Editing an antibody Fv against glutaredoxin

The target is a glutaredoxin from the Cyanobacteriota/Melainabacteria group.

Target sequence: MIELFMLDYCGYCQKVMEYLNIHKIPYKKIDISDKANEEALIRIGGKRQVPFIVDKEHGIEMYESKVIIEYLKTLK

Starting Fv, with its heavy chain (HC) and light chain (LC) each numbered sequentially: VH: DVQLQQSGAELVRPGASVKLSCKASGYDITDVLIHWVKQTPVHGLEWIGAIHPGYDFNAYSQKFKGKATKTADKSSSTAYMELRSLTSEDSAVYYCTIEDESTEEANYWGQGTLVTVSS VL: DIVMTQSPKSMSMSVGERVTLSCKASENILNFLSWYQQKPEQSPKLLIYGASNRATGVPDRFTGSGSATDFTLTLSSVQAEDLADYYCGQSYSLSLTFGAGTKLELK

This is the structural model for those sequences.
């Protein structure tokens, strides 16, 4: 299960979510407008930046919408 | 603002290799996406590939696989691109460009390196 | 790859005229479109990002508009220093692609 740290108004997050939805890749949204989620993002990834994904099954944590999408392509 | 300093012009023979450099002085390249772009009058601006040093991520345009090899040295904030088996079609200006972290747009461009391949 | 088509190829203008440049993408790129200015023997300079946002230091006579597949760069009043090649480029995908450019010349 992909965990996606995001904000609704973030265009880069929308790009990643569009890819996940079109290709039917299951994911959980973690909205960082919630302070606890923001703190978790910073703890796991090291900075307050979205989009950020965690894929525990494959041991992947990454920022950057374009790099994330290239990673997601490898899961299909 | 990020300043990218590319290595100097190269005059090389067919069949040789050249290694170009792109230094981001005073800027940590670990968490940024670095692109290389070729420019010729005939083909315009062509994407060669991108590297993200922090993720050990390295992607190439299909056209440039086998031609180009990109590396980065995080400690010196320098990206490199080697072009091998040079032909006259490799004569071009080569740019490095770094995306602005906030916009994910290629905002910082090096001055370009002219590579001339002559028989 | 996402194909970027620019028009016109070149344009001759007088100082003070309004100029409109067109850029079309072969598929929906949302607003991930940038405009670049390139003067002779110089690197590309970012003018517009996100279809409509001016980069730092870019005069307000430069206006970007459009979304999805159809994009426009407008100069409200061309100045002599605006003589250059203008490129659009998409940053929707990792593999950046650019239009063939529009050369802006003075009459």
């Amino acid at each position: 299960m992909i965990e996606l740290f995001m904000l609704d108004y973030c265009g880069y997050c929308q790009k990643v979510m569009e890819y996940l939805n079109i290709h039917k890749i299951p994911y959980k949204k973690i909205d960082i407008s919630d302070k606890a989620n923001e703190e978790a993002l910073i703890r796991i990834g090291g900075k307050r930046q979205v989009p950020f994904i965690v894929d525990k099954e494959h041991g992947i944590e990454m920022y950057e919408s374009k790099v994330i999408i290239e990673y997601l392509k490898t899961l299909k | 603002d990020v300043q990218l300093q590319q290595s100097g012009a190269e005059l090389v023979r067919p069949g040789a290799s050249v290694k170009l450099s792109c230094k981001a002085s005073g800027y940590d390249i670990t968490d940024v996406l670095i692109h290389w772009v070729k420019q010729t009058p005939v083909h315009g601006l062509e994407w060669i590939g991108a590297i993200h040093p922090g993720y050990d991520f390295n992607a190439y345009s299909q056209k440039f696989k086998g031609k180009a090899t990109k590396t980065a040295d995080k400690s010196s904030s320098t990206a490199y691109m080697e072009l091998r088996s040079l032909t006259s079609e490799d004569s071009a200006v080569y740019y490095c460009t770094i995306e602005d972290e906030s916009t994910e747009e290629a905002n910082y461009w090096g001055q370009g390196t002219l590579v001339t391949v002559s028989s | 790859d996402i194909v970027m088509t620019q028009s016109p190829k070149s344009m001759s203008m007088s100082v003070g005229e309004r100029v409109t440049l067109s850029c079309k993408a072969s598929e929906n790129i949302l607003n991930f479109l940038s405009w670049y200015q390139q003067k002779p023997e110089q690197s590309p300079k970012l003018l517009i990002y996100g279809a409509s946002n001016r980069a730092t230091g870019v005069p307000d006579r430069f206006t970007g508009s459009g979304s999805a597949t159809d994009f426009t760069l407008t100069l409200s009043s061309v100045q002599a220093e605006d003589l250059a090649d203008y490129y659009c480029g998409q940053s929707y995908s990792l593999s950046l692609t650019f239009g063939a450019g529009t050369k802006l010349e003075l009459k």

All structures and binding outcomes here are computed predictions, and none has been measured.

Round 1 applies HC Y55D + HC E99L + HC S102R, and predicted binding goes down. In the starting design, HC Tyr55 rests on target Met62 and hydrogen-bonds to the Tyr63 backbone, while HC Glu99 forms a salt bridge with target Lys66. Aspartate lacks the ring and leucine the charge, so either could be costly, but the variant cannot be placed reliably on the target.

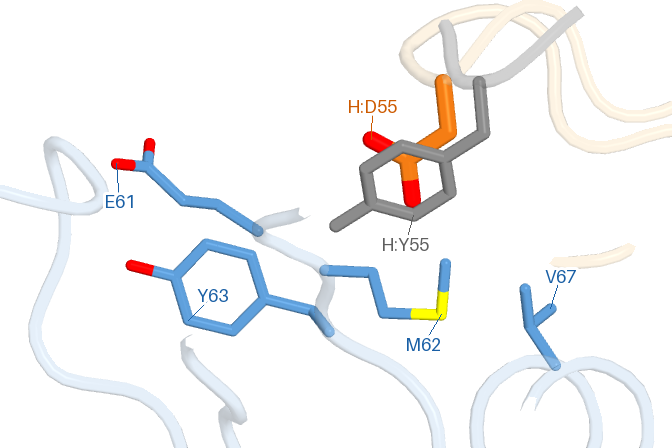
HC Y55D near target Met62 and Tyr63, with the old side chain gray, the new one orange and target residues blue. Only one of the repeated predictions is pictured each time, with dashes for its possible hydrogen bonds; the text follows the consensus of the predictions, so the two can differ.

In round 2, predicted binding after LC F32Y + LC S91L + LC L94I is about unchanged. LC Tyr32 adds hydrogen bonds to the backbone of target Gly11 and Tyr12, the LC Leu91 backbone bonds to target Lys66, and LC Ile94 packs much as leucine did. HC contacts with target Tyr12 are lost, perhaps cancelling the gains. The starting design stays.

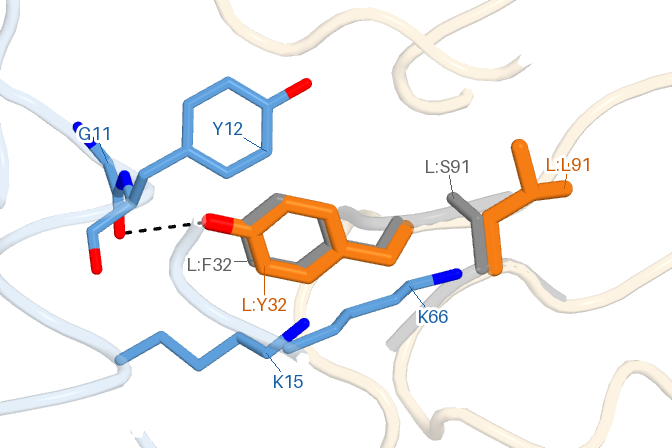
LC F32Y + LC S91L with target Gly11, Tyr12, Lys15 and Lys66.

Round 3, HC S102N + HC E104W + LC L96R, is predicted to be strongly unfavorable and yields no dependable structure. Tryptophan replaces a carboxylate that hydrogen-bonded to target Ser65, and arginine brings positive charge to a site near target Lys66. Crowding and repulsion are both plausible, though neither is established.

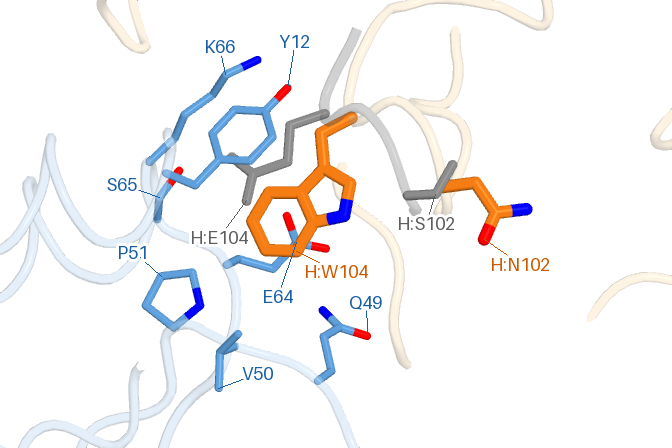
HC S102N + HC E104W with target Tyr12, Glu64, Ser65 and Lys66.

Round 4 tests HC Y55F + LC F32L + LC L94F, which is expected to come out level with the starting design. Lacking the hydroxyl, HC Phe55 loses the bond to target Tyr63 but lies against Met62 and Val67. LC Leu32 keeps the old ring's partners, and LC Phe94 keeps target Lys66 but loses Glu70. These sites seem to allow some hydrophobic exchange, but the edits are not kept.

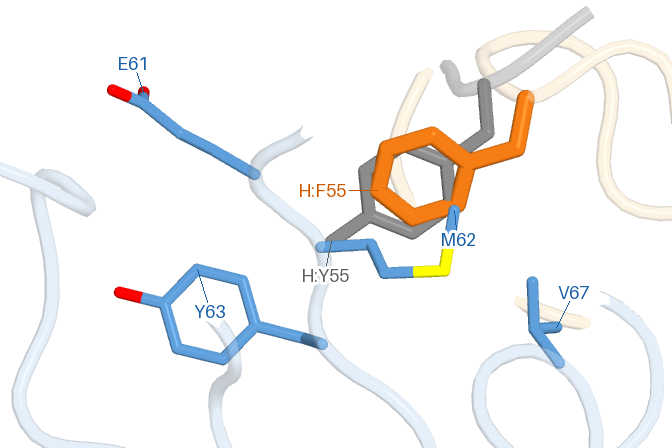
HC Y55F beside target Met62, Tyr63 and Val67.

Round 5 sets HC F57L against the best design so far, and predicted binding is stronger. Phenylalanine in this second HC binding loop touched target Val67 and Glu70; leucine touches only Glu70. HC Tyr55 now reaches target Val67, and HC His52 hydrogen-bonds to target Glu64. The smaller side chain may let its neighbors settle against the target. The edit is carried forward.

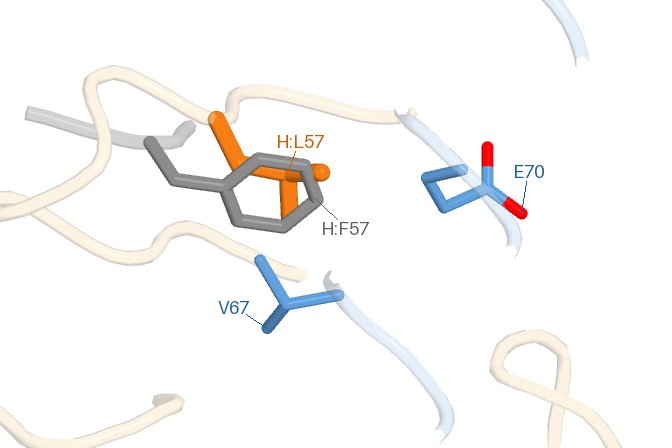
HC F57L beside target Val67 and Glu70.

For round 6, HC H52Y + HC E104D + LC F32M, the short prediction is worse binding. HC Tyr52 trades the hydrogen bond to target Glu64 for packing and a bond to the Tyr63 backbone. The shorter HC Asp104 holds none of glutamate's contacts, and LC Met32 retains only target Lys15. The binder also shifts on the target, making the cause hard to localize.

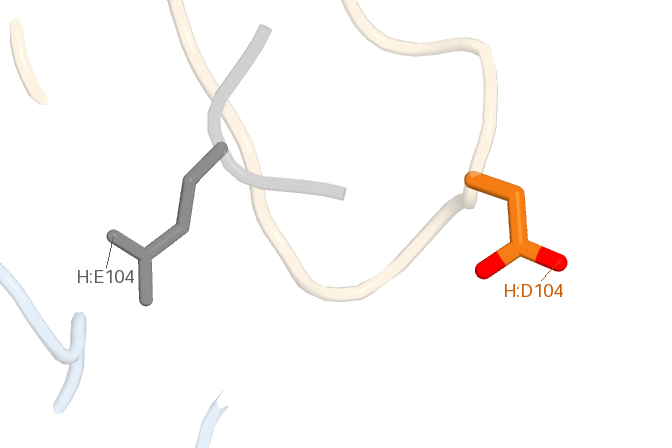
HC E104D, with the old binder overlaid on the new pose and no target residue near enough to draw.

When round 7 applies HC L57F + HC T103S + LC L94G, predicted binding falls sharply. HC Phe57 returns to target Val67, and HC Ser103 preserves the backbone bond to target Tyr12. LC Gly94 gains a backbone bond to target Glu70 but has no side chain to lay against it or Lys66. That lost packing and the reversal of round 5 probably both contribute.

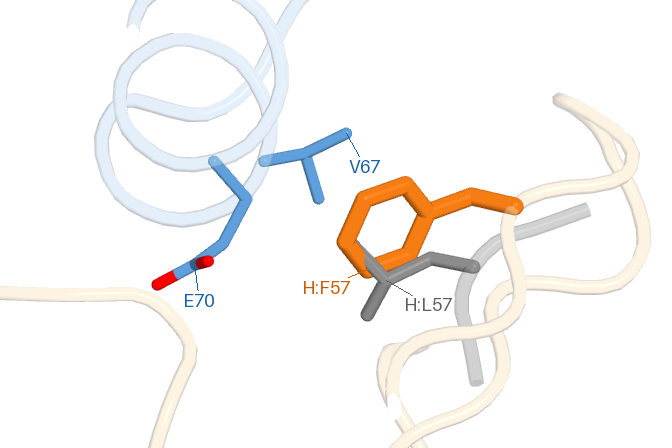
HC L57F beside target Val67 and Glu70.

In round 8, predicted binding after HC P53L + HC G54K + LC S93D is improved. Neither HC position contacts the target steadily before or after, and LC Asp93, like serine, only grazes target Lys66. The contacts do not explain the gain, although altered loop shape or attraction to that lysine might. All three edits are carried forward.

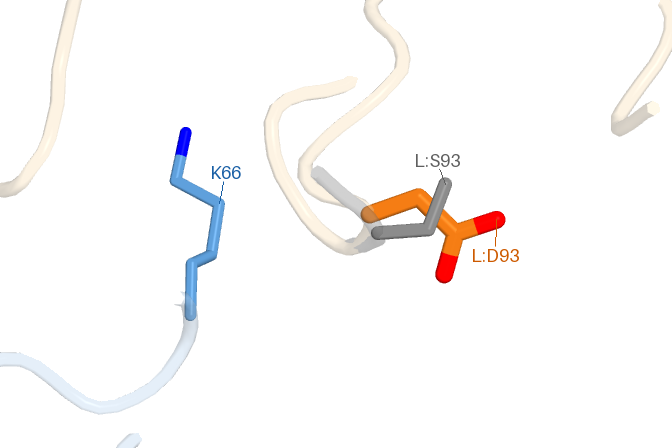
LC S93D near target Lys66.

Round 9, HC D31H + HC L57N + LC S91E, is computed to be unfavorable. Histidine removes a negative charge near target Glu64, and the LC Glu91 backbone bonds to target Lys66. However, HC Asn57 gives up leucine's packing against target Glu70, and HC Glu101 loses its salt bridge with target Lys47. These losses may outweigh the gains.

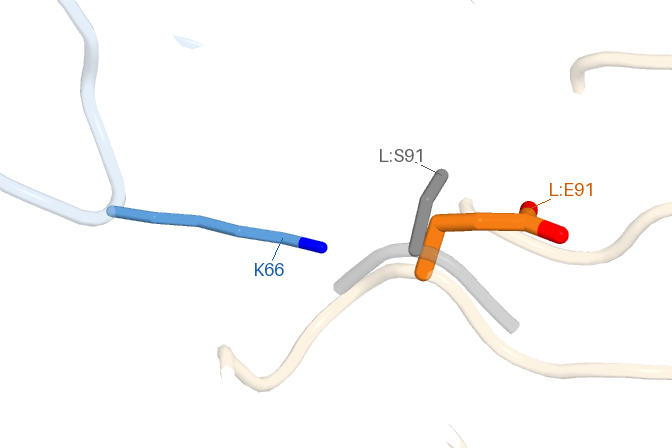
LC S91E near target Lys66.

Round 10 tests LC N31K, which is predicted to come out level with the best design so far. Neither side chain at this site in the first LC loop engages the target steadily, which probably explains the indifference. The edit is not kept.

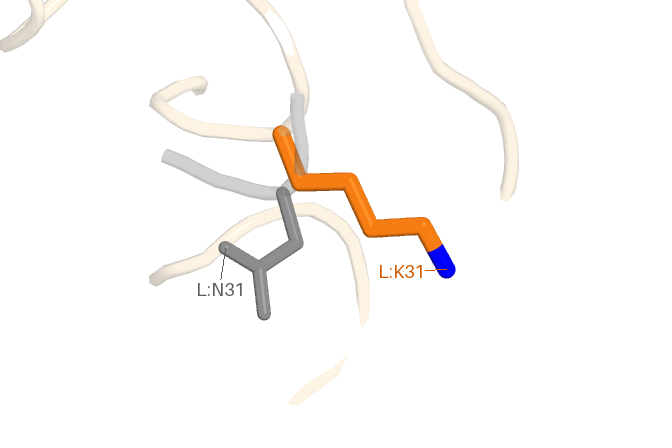
LC N31K, with no target residue near enough to draw.

Round 11 compares HC E104G with the best design so far, and modelled binding is roughly equivalent. The glutamate, in the third HC loop, packed against target Tyr12, Glu64 and Ser65 and hydrogen-bonded to Ser65 and Lys66; glycine merely brushes Tyr12. New packing by HC Leu33 and HC His52 may compensate. The edit is not kept, but it shows that a well-connected residue can be dispensable.

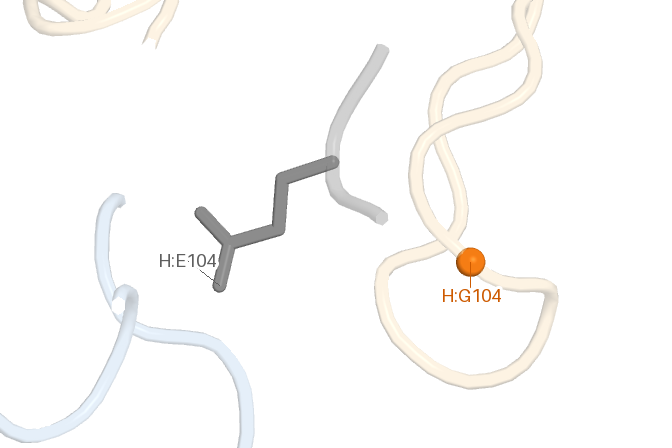
HC E104G, with the old binder overlaid on the new pose and no target residue near enough to draw.

For round 12, LC F32L + LC S91R + LC Y92I, the expectation is worse binding. LC Leu32 loses touch with target Lys15, and LC Ile92 drops tyrosine's hydrogen bonds to target Lys15 and Glu18. LC Arg91 reaches target Tyr12 but sits near the like charge of Lys66. Repulsion and a looser hold on the helix are both possible causes.

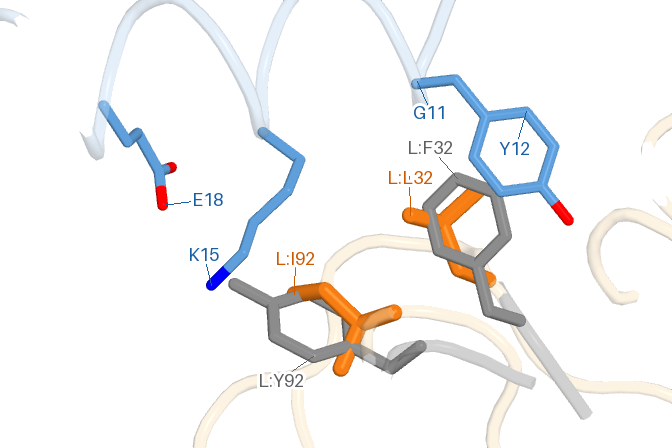
LC F32L + LC Y92I with target Gly11, Tyr12, Lys15 and Glu18.

When round 13 applies HC L33I + HC Y55L + HC L57F, predicted binding drops steeply. HC Ile33 stays peripheral. HC Leu55 packs against target Tyr63, Glu64 and Val67 but loses Met62 and the backbone hydrogen bond. HC Phe57 again undoes a favorable edit, so the drop cannot be assigned to the missing tyrosine alone.

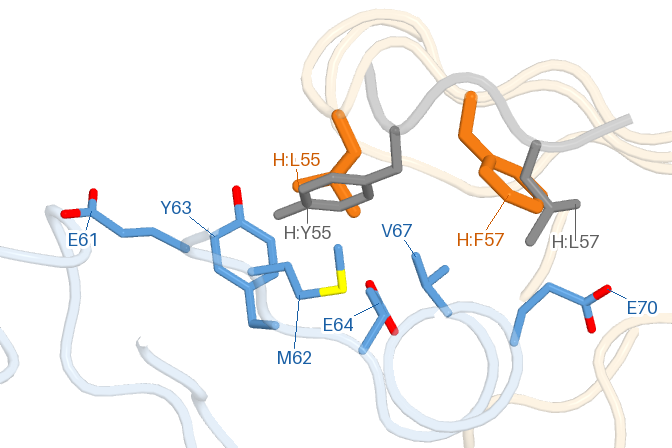
HC Y55L + HC L57F with target Met62, Tyr63, Val67 and Glu70.

In round 14, predicted binding after HC L33G + LC F32Y + LC Y92F is greatly reduced. LC Tyr32 bonds to the target Gly11 backbone, while LC Phe92 keeps target Lys15 and gains Ile69 but has no hydroxyl for Glu18. HC Leu33 hardly met the target, yet glycine there could loosen its loop. Either that or the lost hydrogen bond may be responsible.

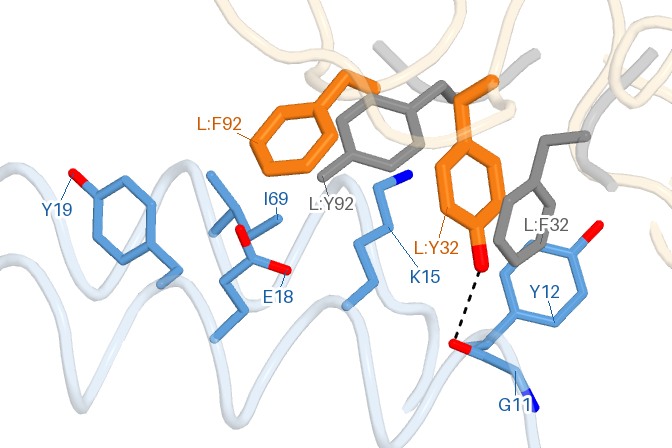
LC F32Y + LC Y92F with target Gly11, Lys15, Glu18 and Ile69.

Round 15, HC L57F + HC S102E + HC T103Y, is predicted to be unfavorable. Each edited position keeps its partner, and HC Glu101 loses its packing against target Glu64. The contacts explain little, but the result fits the preference for HC Leu57 seen in round 5.

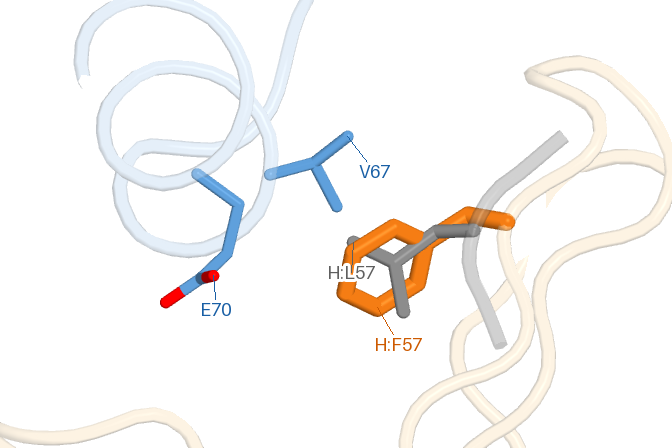
HC L57F with target Val67 and Glu70.

Round 16 tests LC F32W, which is expected to come out behind the best design so far. Tryptophan still covers target Gly11 and Tyr12 but loses Lys15, and HC Glu101 no longer packs against target Glu64. The larger ring probably fits this end of the helix less well.

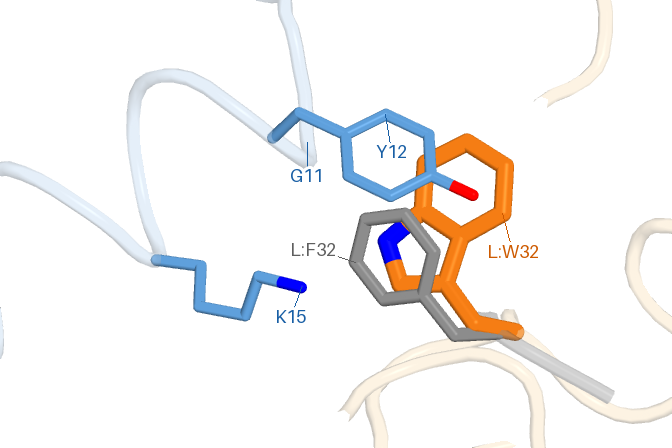
LC F32W beside target Gly11, Tyr12 and Lys15.

Round 17 sets HC E101K + LC F32Y + LC D93Y against the best design so far, and predicted binding is much weaker. HC Lys101 turns a salt bridge with target Lys47 into a meeting of positive charges, a likely penalty. LC Tyr32 also keeps only target Tyr12, and LC Tyr93 removes an acid near target Lys66, so the cost may be shared.

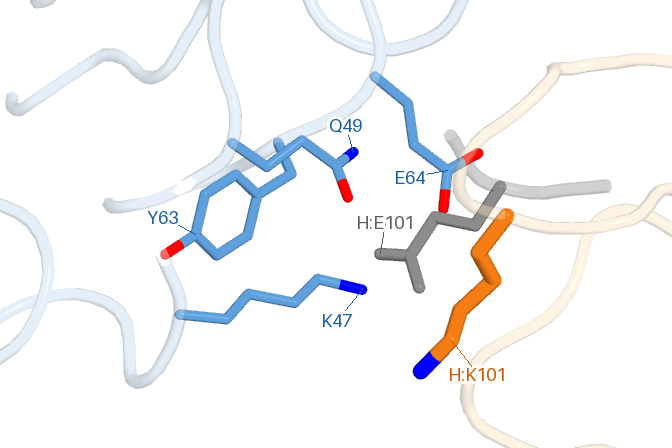
HC E101K near target Lys47 and Glu64.

For round 18, HC D56G + HC T103N + LC S95A, the prediction is better binding. None of the new residues contacts the target steadily, and the HC Thr103 backbone bond to target Tyr12 disappears, as does the HC Glu101 salt bridge. Meanwhile HC Leu33, HC His52 and HC Tyr55 gain packing against target Lys66, Val67 and Tyr63, respectively. The benefit seems indirect, perhaps through loop rearrangement, and all three edits are kept.

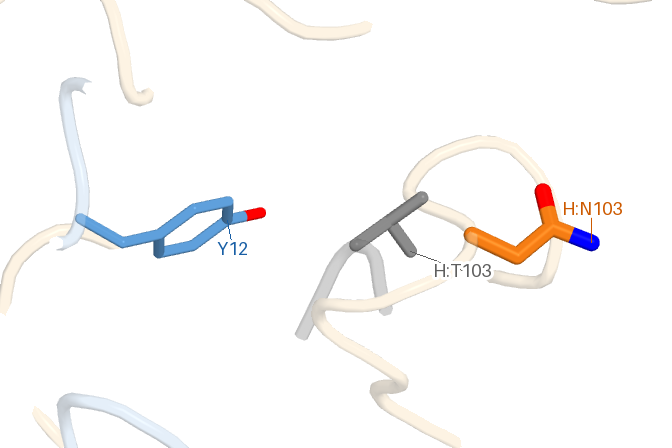
HC T103N near target Tyr12.

The best design overall carries HC P53L + HC G54K + HC D56G + HC F57L + HC T103N + LC S93D + LC S95A and is predicted to bind far better than the start, with a confidently modelled interface.

Final sequence: VH: DVQLQQSGAELVRPGASVKLSCKASGYDITDVLIHWVKQTPVHGLEWIGAIHLKYGLNAYSQKFKGKATKTADKSSSTAYMELRSLTSEDSAVYYCTIEDESNEEANYWGQGTLVTVSS VL: DIVMTQSPKSMSMSVGERVTLSCKASENILNFLSWYQQKPEQSPKLLIYGASNRATGVPDRFTGSGSATDFTLTLSSVQAEDLADYYCGQSYDLALTFGAGTKLELK

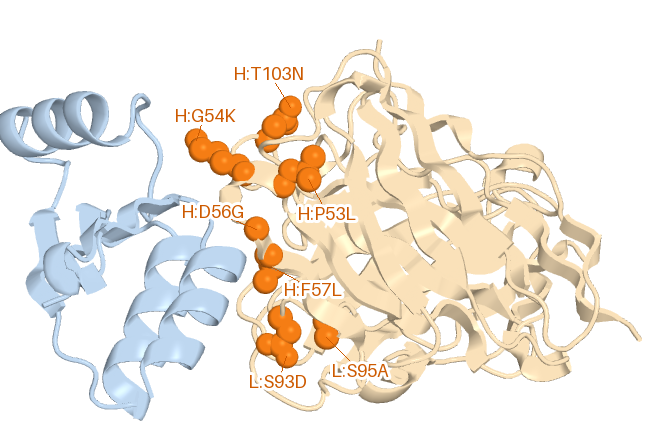
The final complex, with the target pale blue, the binder pale orange and side chains that differ from the start as orange spheres.

The predictions favor a binder that surrounds target Lys66, with an acid at HC 99 for the salt bridge, hydrophobic side chains at HC 33 and LC 94, and backbone hydrogen bonds from LC 91 and LC 93. Nearby, they favor an aromatic ring at HC 55 over target Met62 and Val67, and leucine at HC 57 against target Glu70. On the other helix, phenylalanine at LC 32 suits target Gly11 and Tyr12, while tyrosine at LC 92 serves both target Lys15 and Glu18. Glutamate is favored at HC 101, which ends up making the bonds to target Ser65 once made by the replaceable HC Glu104.

Single edits argue against phenylalanine at HC 57 and tryptophan at LC 32. Combined edits argue, less conclusively, against positive charge at HC 101, LC 91 or LC 96, glycine at HC 33 or LC 94, and removing the HC Tyr55 ring or the LC Tyr92 hydroxyl. Loop positions with little direct contact are worth varying, since the predictions can favor such changes even when the new side chains never settle on the target.